# Substitutions in a three-helix minibinder against TnpB

The starting design was a 92-residue minibinder directed at the bacterial IS66 family insertion sequence element accessory protein TnpB.

Target: MSFLPSKTRVFLCLAHTDMRKSFDKLAALVAEVMKCDPLSKDLFVFRNRAEDRMKILFWDRSGFCLYYKRLEKGRFSFPTVTSADGVEIDHAELLLILEGIELDGAKRARRFTLPKP

Starting design: GEERERERDRENMEYLRREIEDMREKAEEALRYLKGRVSKEDWRLVRRRYNDMIEQREFAERAGGSAIAFYVAFLLNKARFNAIMRYVRRYQ

Modelled complex:
Amino acid sequence: MSFLPSKTRVFLCLAHTDMRKSFDKLAALVAEVMKCDPLSKDLFVFRNRAEDRMKILFWDRSGFCLYYKRLEKGRFSFPTVTSADGVEIDHAELLLILEGIELDGAKRARRFTLPKP
Amino acid sequence: GEERERERDRENMEYLRREIEDMREKAEEALRYLKGRVSKEDWRLVRRRYNDMIEQREFAERAGGSAIAFYVAFLLNKARFNAIMRYVRRYQ
Repeated sequence: MSFLPSKTRVFLCLAHTDMRKSFDKLAALVAEVMKCDPLSKDLFVFRNRAEDRMKILFWDRSGFCLYYKRLEKGRFSFPTVTSADGVEIDHAELLLILEGIELDGAKRARRFTLPKP
Repeated sequence: GEERERERDRENMEYLRREIEDMREKAEEALRYLKGRVSKEDWRLVRRRYNDMIEQREFAERAGGSAIAFYVAFLLNKARFNAIMRYVRRYQ
């Protein structure tokens, strides 16, 4: 595995997010709620209140990119944490979340407690 | 500086492109194995995952081909690939 992806951090926005928000409004959430730099080379993950839609926001050299995923069945399950703010997860944890949604929610998403930063 | 960062970015992008193609090839083999072995409903789900993998690769190429865009494509495709392979393991 290349070490460049290892420098990319992944942050979850724990507060549920209105999926109608545009690039600029999601970037504002990164800055104001998550206390992160939206122009960094990191991934920022959001989900809606129903937990059946997810967006991944990232800065790509010259602009924002946005991935959007809607589940036909099931829900996105984020880990349980003690902080009310955003939380950093590793790439394996992100993959587990993504893997759970590809199984149409028949599988329970894994729950885990993240270490303090 | 910037020139070295661009070269490293290009190298990482080429590595990720190869990994995505390897997964596509293995997924295609898995589809050939599963055809006729799974229910019609499961077959539709498996094919949809595979088609989504193809579309995700094309998105990364159209988005300017940066390493981070390919990395996001890789993660999404890995998840889809793993879902397909669960069917293979169930029918072995």

The binder's third helix laid Ile68, Val72, Leu76 and Ala79 across a hydrophobic surface formed by target Leu43, Phe58, Tyr67 and Leu98. Its first helix lay along the target's N-terminus, and its second reached target Tyr67 and Glu72. All structures and binding outcomes here were predictions, with no measurements behind them. Residues belong to the binder unless marked as the target's.

## 1. Position 86

With valine in place of Arg86, the binder was expected to bind far less tightly. The third-helix arginine had only grazed target Glu99, and the variant could not be placed reliably on the target. Losing a positive charge near that glutamate may have mattered, as may valine's low helix propensity.

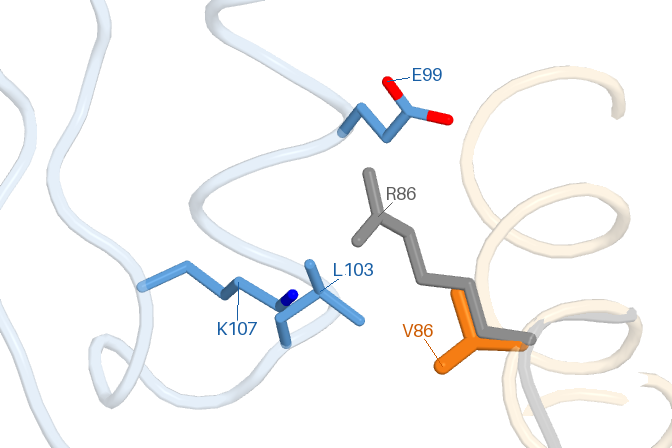
Valine (orange) in place of Arg86 (gray), laid onto the earlier pose beside target Glu99, Leu103 and Lys107 (blue). Only one of the repeated predictions is pictured each time, with dashes for its possible hydrogen bonds; a bond that most other predictions lack is treated as absent in the text.

## 2. Position 12

Tyrosine in place of Asn12 was predicted to give far tighter binding, and this candidate became the working design. The asparagine had rested against target Leu4; the tyrosine met target Phe3 and Pro5. The pose shifted, and Glu5 and Asp9 gained hydrogen bonds to the target's N-terminal backbone. That repositioning may have mattered more than the ring itself.

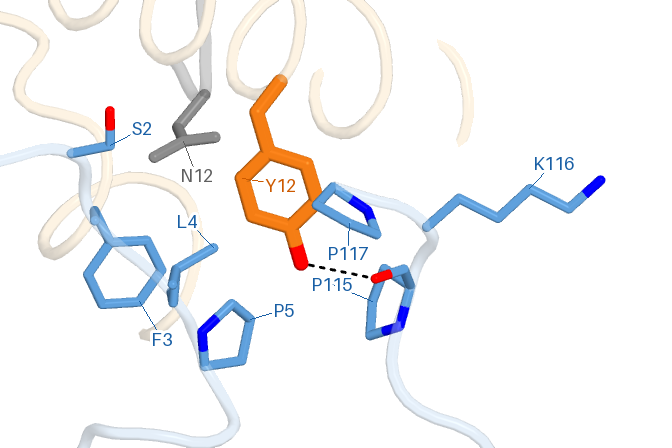
Tyrosine in place of Asn12, with target Ser2 to Pro5 and Pro115 to Pro117.

## 3. Positions 8 and 80

In the model, glutamate in place of Arg8 and aspartate in place of Arg80 appeared to improve binding, and both were carried forward. The pose shifted again, and position 8 lost its faint contact with target Ser2. Arg80 had pressed a like charge against target Lys69, whereas aspartate formed a salt bridge. Turning repulsion into attraction plausibly helped, although neither substitution was tried alone.

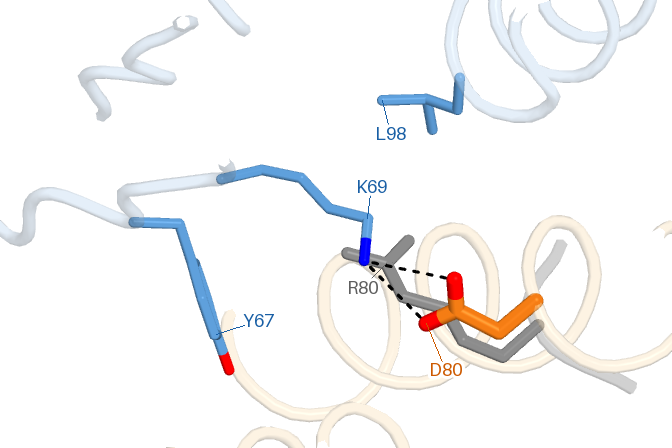
Aspartate in place of Arg80, with target Tyr67, Lys69 and Leu98.

## 4. Positions 41 and 79

Against a candidate with aspartate in place of Glu41 and isoleucine in place of Ala79, the working design was predicted to bind far better. The shorter acid lost the salt bridge to target Lys73. Isoleucine still touched target Leu98 and Glu99, but its branched bulk may have crowded them. Either substitution could have contributed.

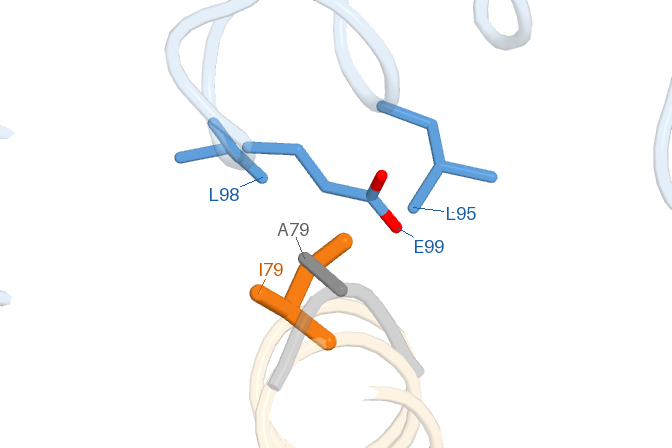
Isoleucine in place of Ala79, with target Leu95, Leu98 and Glu99.

## 5. Position 2

With threonine in place of Glu2, the binder was expected to bind about as tightly. Neither residue, at the start of the first helix, held a lasting target contact. Glu2 was retained.

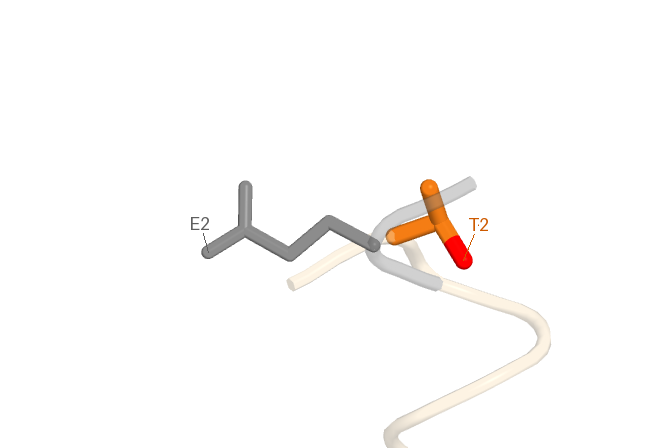
Threonine in place of Glu2, with no target residue close enough to draw.

## 6. Position 79

Leucine in place of Ala79 was predicted to give far looser binding than the working design. It met target Leu98 and Glu99 as alanine had, but neighboring Lys78 left target Leu95, and Arg49 lost its hydrogen bond to the backbone of target Glu99. This suggested that the helices approached too closely here for a large side chain.

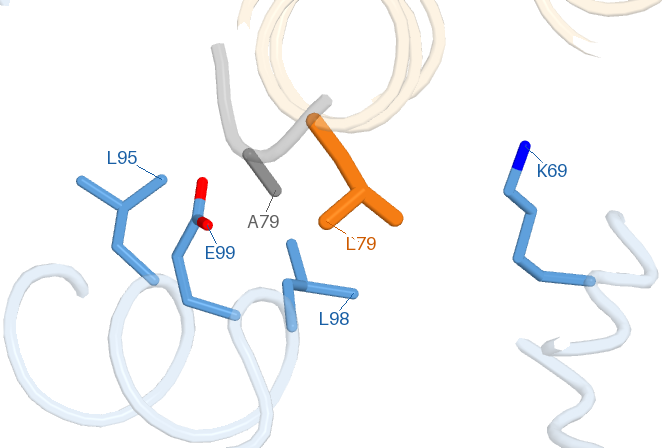
Leucine in place of Ala79, with target Lys69, Leu95, Leu98 and Glu99.

## 7. Position 52

In the model, arginine in place of Asp52 left binding essentially unchanged, and it was not kept. This second-helix position gave up its salt bridge to target Lys69 and brought a like charge beside it. A new salt bridge to target Glu72 may have compensated.

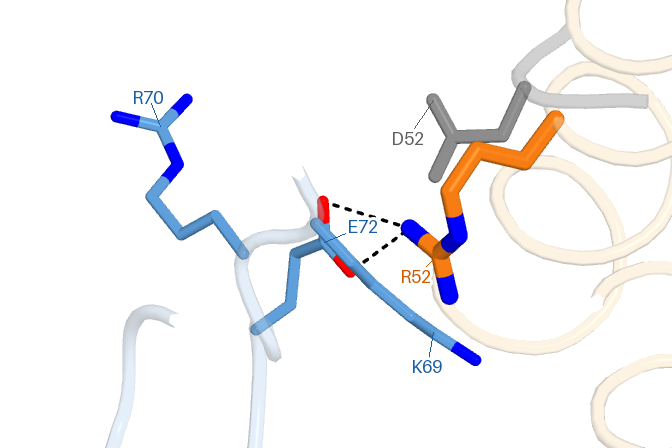
Arginine in place of Asp52, with target Lys69, Arg70 and Glu72.

## 8. Position 59

Between the working design and a candidate with methionine in place of Phe59, neither was predicted to bind better. Both side chains lay against target Tyr67, suggesting that a flexible hydrophobic chain could stand in for the ring. Phenylalanine stayed.

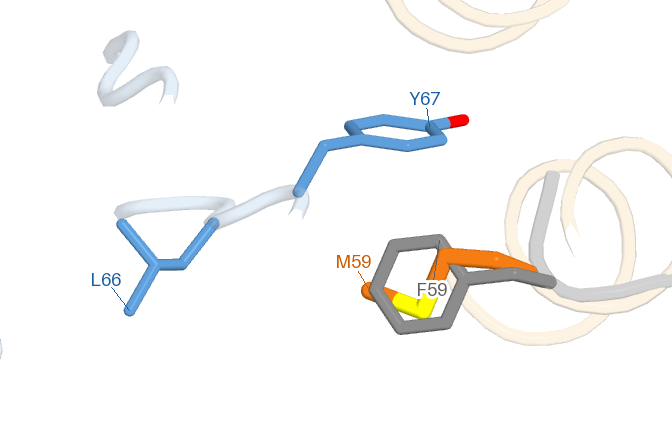
Methionine in place of Phe59, with target Leu66 and Tyr67.

## 9. Position 12

With aspartate in place of Tyr12, the binder was expected to bind about as tightly. Packing against target Pro5 gave way to glancing contacts with target Met1 to Leu4. The ring thus seemed dispensable in this background, and the contacts did not fully explain its earlier benefit. Tyrosine was retained.

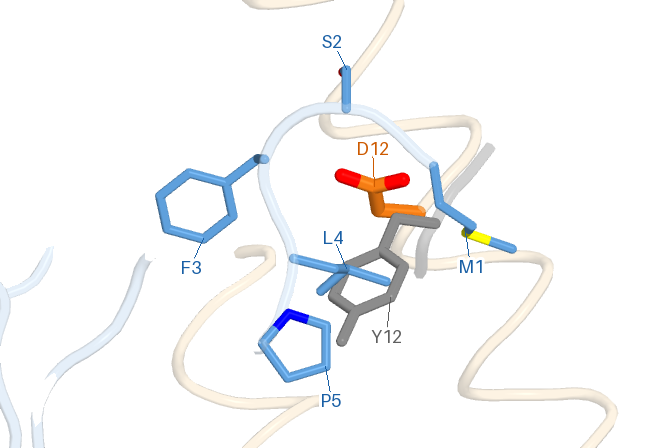
Aspartate in place of Tyr12, with target Met1 to Pro5.

## 10. Position 29

Isoleucine in place of Glu29 was predicted to tighten binding, and this candidate became the working design. Neither residue engaged the target steadily, so direct contact could not explain the gain. Earlier in the same helix, Glu5, Glu8 and Asp9 gained contacts with target Met1 and Ser2, hinting at an indirect effect on the helix's position.

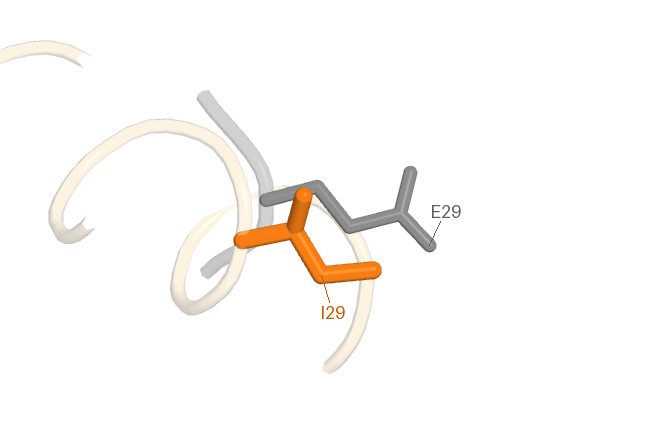
Isoleucine in place of Glu29, with no target residue close enough to draw.

## 11. Position 59

In the model, tyrosine in place of Phe59 left binding no better or worse, and it was not adopted. The ring still packed against target Leu66 and Tyr67 and added a hydrogen bond to the former's backbone. Gln56 lost its bond to target Lys69, perhaps offsetting this.

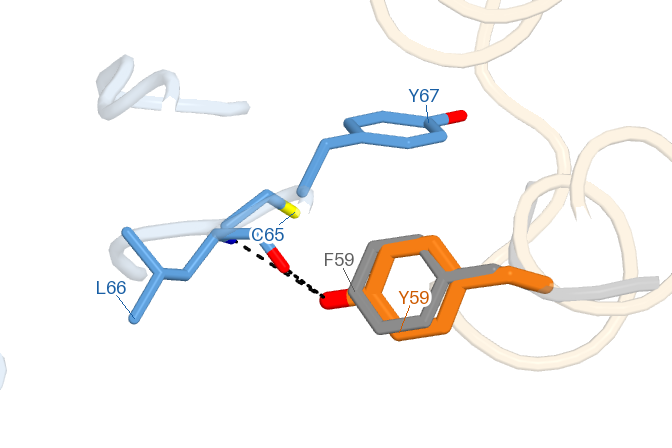
Tyrosine in place of Phe59, with target Cys65, Leu66 and Tyr67.

## 12. Position 9

Compared with a candidate carrying serine in place of Asp9, the working design was the better predicted binder. Aspartate had touched target Ser2 and hydrogen-bonded to the backbone of target Phe3. Serine held neither contact, and Glu5 and Glu8 also lost hydrogen bonds, suggesting that the carboxylate helped anchor the target's N-terminus.

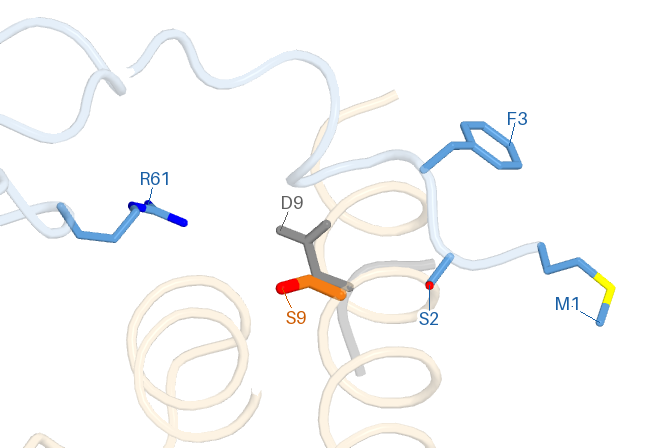
Serine in place of Asp9, with target Met1, Ser2, Phe3 and Arg61.

## 13. Positions 60 and 80

With leucine in place of Ala60 and glutamine in place of Asp80, the binder was expected to bind less tightly. Position 60 lost its slight contact with target Tyr67, and neutral glutamine only brushed target Lys69. Losing the salt bridge was a plausible cause, but the two effects could not be separated.

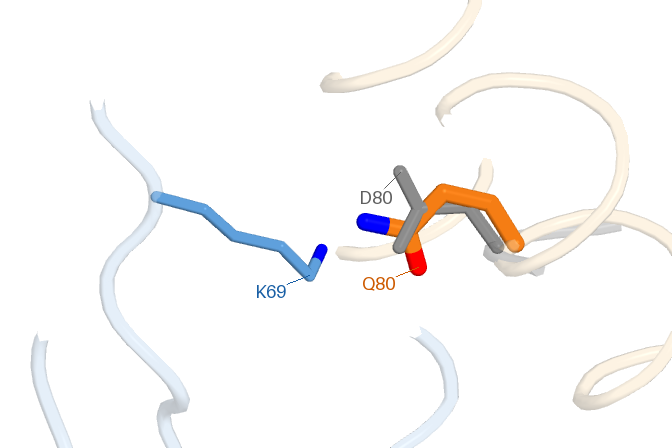
Glutamine in place of Asp80, with target Lys69.

## 14. Position 67

Leucine in place of Ala67 was predicted to loosen binding relative to the working design. From the start of the third helix, it kept alanine's contact with target Phe3 and also reached target Pro5. However, Glu5 and Asp9 lost contacts with target Met1 and Ser2, as though the added bulk had displaced that segment.

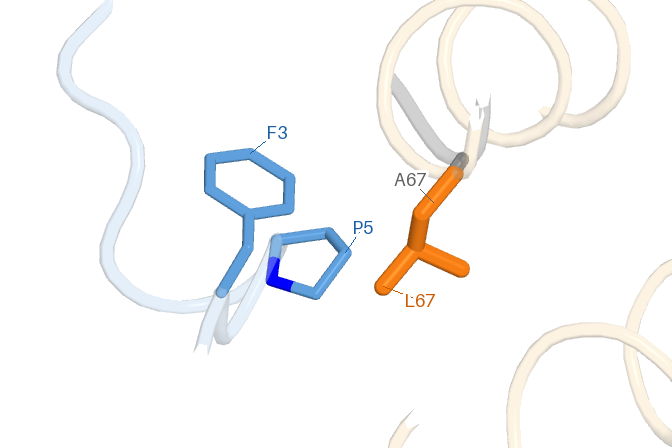
Leucine in place of Ala67, with target Phe3 and Pro5.

## 15. Positions 75 and 86

In the model, valine in place of Leu75 and lysine in place of Arg86 appeared to weaken binding. Valine packed against target Leu94, Leu95 and Leu98, which leucine had only skimmed, and lysine preserved the salt bridge arginine by then made with target Glu99. These local contacts did not explain the decline, although Glu5 and Glu8 lost hydrogen bonds to the target's N-terminus.

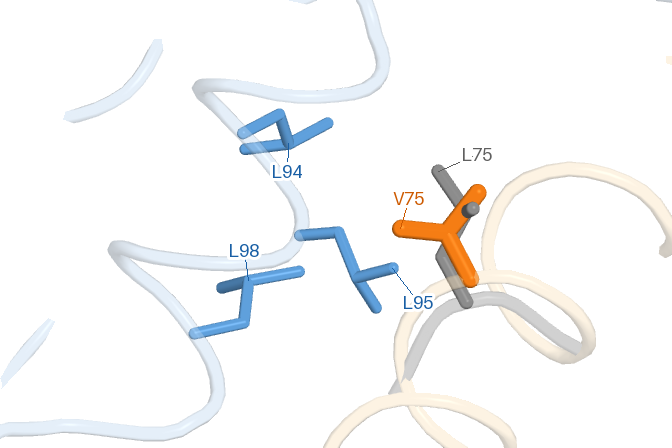
Valine in place of Leu75, with target Leu94, Leu95 and Leu98.

## 16. Positions 67 and 79

Against a candidate with isoleucine in place of Ala67 and leucine in place of Ala79, the working design was predicted to bind far better. Position 67 exchanged target Phe3 for Leu4, while position 79 added target Lys69 to its contacts. Crowding was again a likely cause, since leucine at 79 had been very costly by itself.

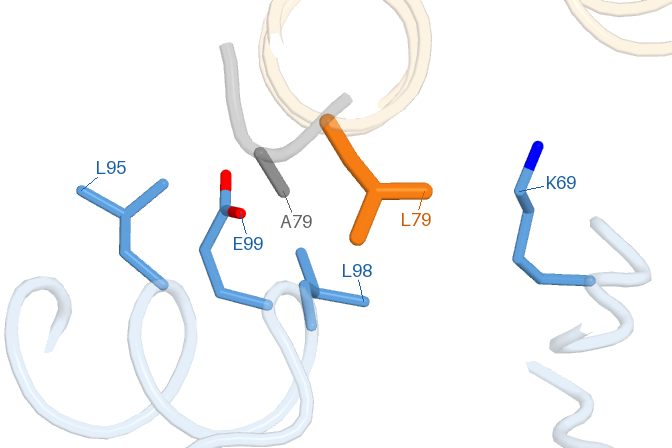
Leucine in place of Ala79, with target Lys69, Leu95, Leu98 and Glu99.

## 17. Positions 9 and 76

With tyrosine in place of Asp9 and valine in place of Leu76, the binder was expected to bind far less tightly. Tyrosine lay against target Phe3 but lacked aspartate's hydrogen bond to its backbone. Valine still met target Tyr67 and Leu98, though it may have filled the space less well. Their separate costs remained unknown.

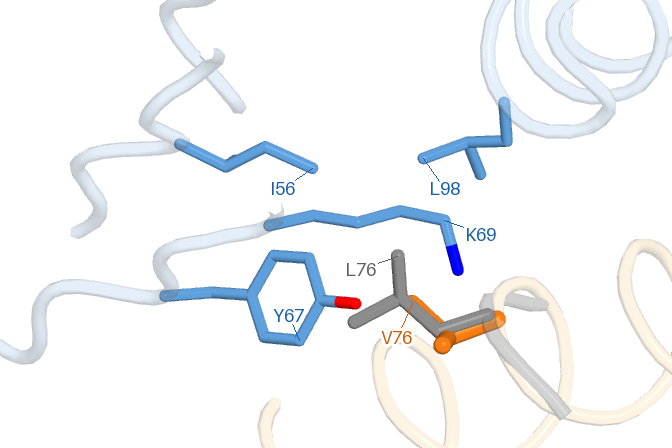
Valine in place of Leu76, with target Ile56, Tyr67, Lys69 and Leu98.

## The final design and what the target favored

Candidate 10 was the best overall, carrying Glu8, Tyr12, Ile29 and Asp80. It had a confidently modelled interface and was predicted to bind far better than the starting design.

Final design: GEEREREEDREYMEYLRREIEDMREKAEIALRYLKGRVSKEDWRLVRRRYNDMIEQREFAERAGGSAIAFYVAFLLNKADFNAIMRYVRRYQ

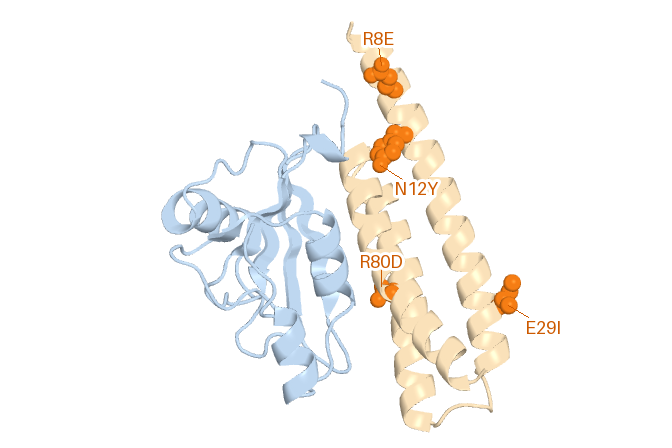
The final complex, with the target pale blue, the binder pale orange and the substituted side chains as orange spheres.

The predictions favored a third helix presenting hydrophobic Ile68, Val72 and Leu76 to target Leu43, Phe58, Tyr67 and Leu98, with Tyr71 against target Pro5 and His91, although none of these was varied alone. Around that core, they favored small alanines at 67 and 79, an acid at 80 facing target Lys69, and arginine at 86 near target Glu99. Along the target's N-terminus, they favored aspartate at 9, flanked by hydrogen-bonding Glu5 and Glu8.

Tyrosine at 12 outperformed asparagine, although aspartate later served about as well, and isoleucine at 29 apparently helped from outside the interface. Position 52 tolerated either charge, and position 59 accepted phenylalanine, methionine or tyrosine. The predictions argued against adding bulk at 67 or especially 79, removing the acid at 9, and placing valine at 86.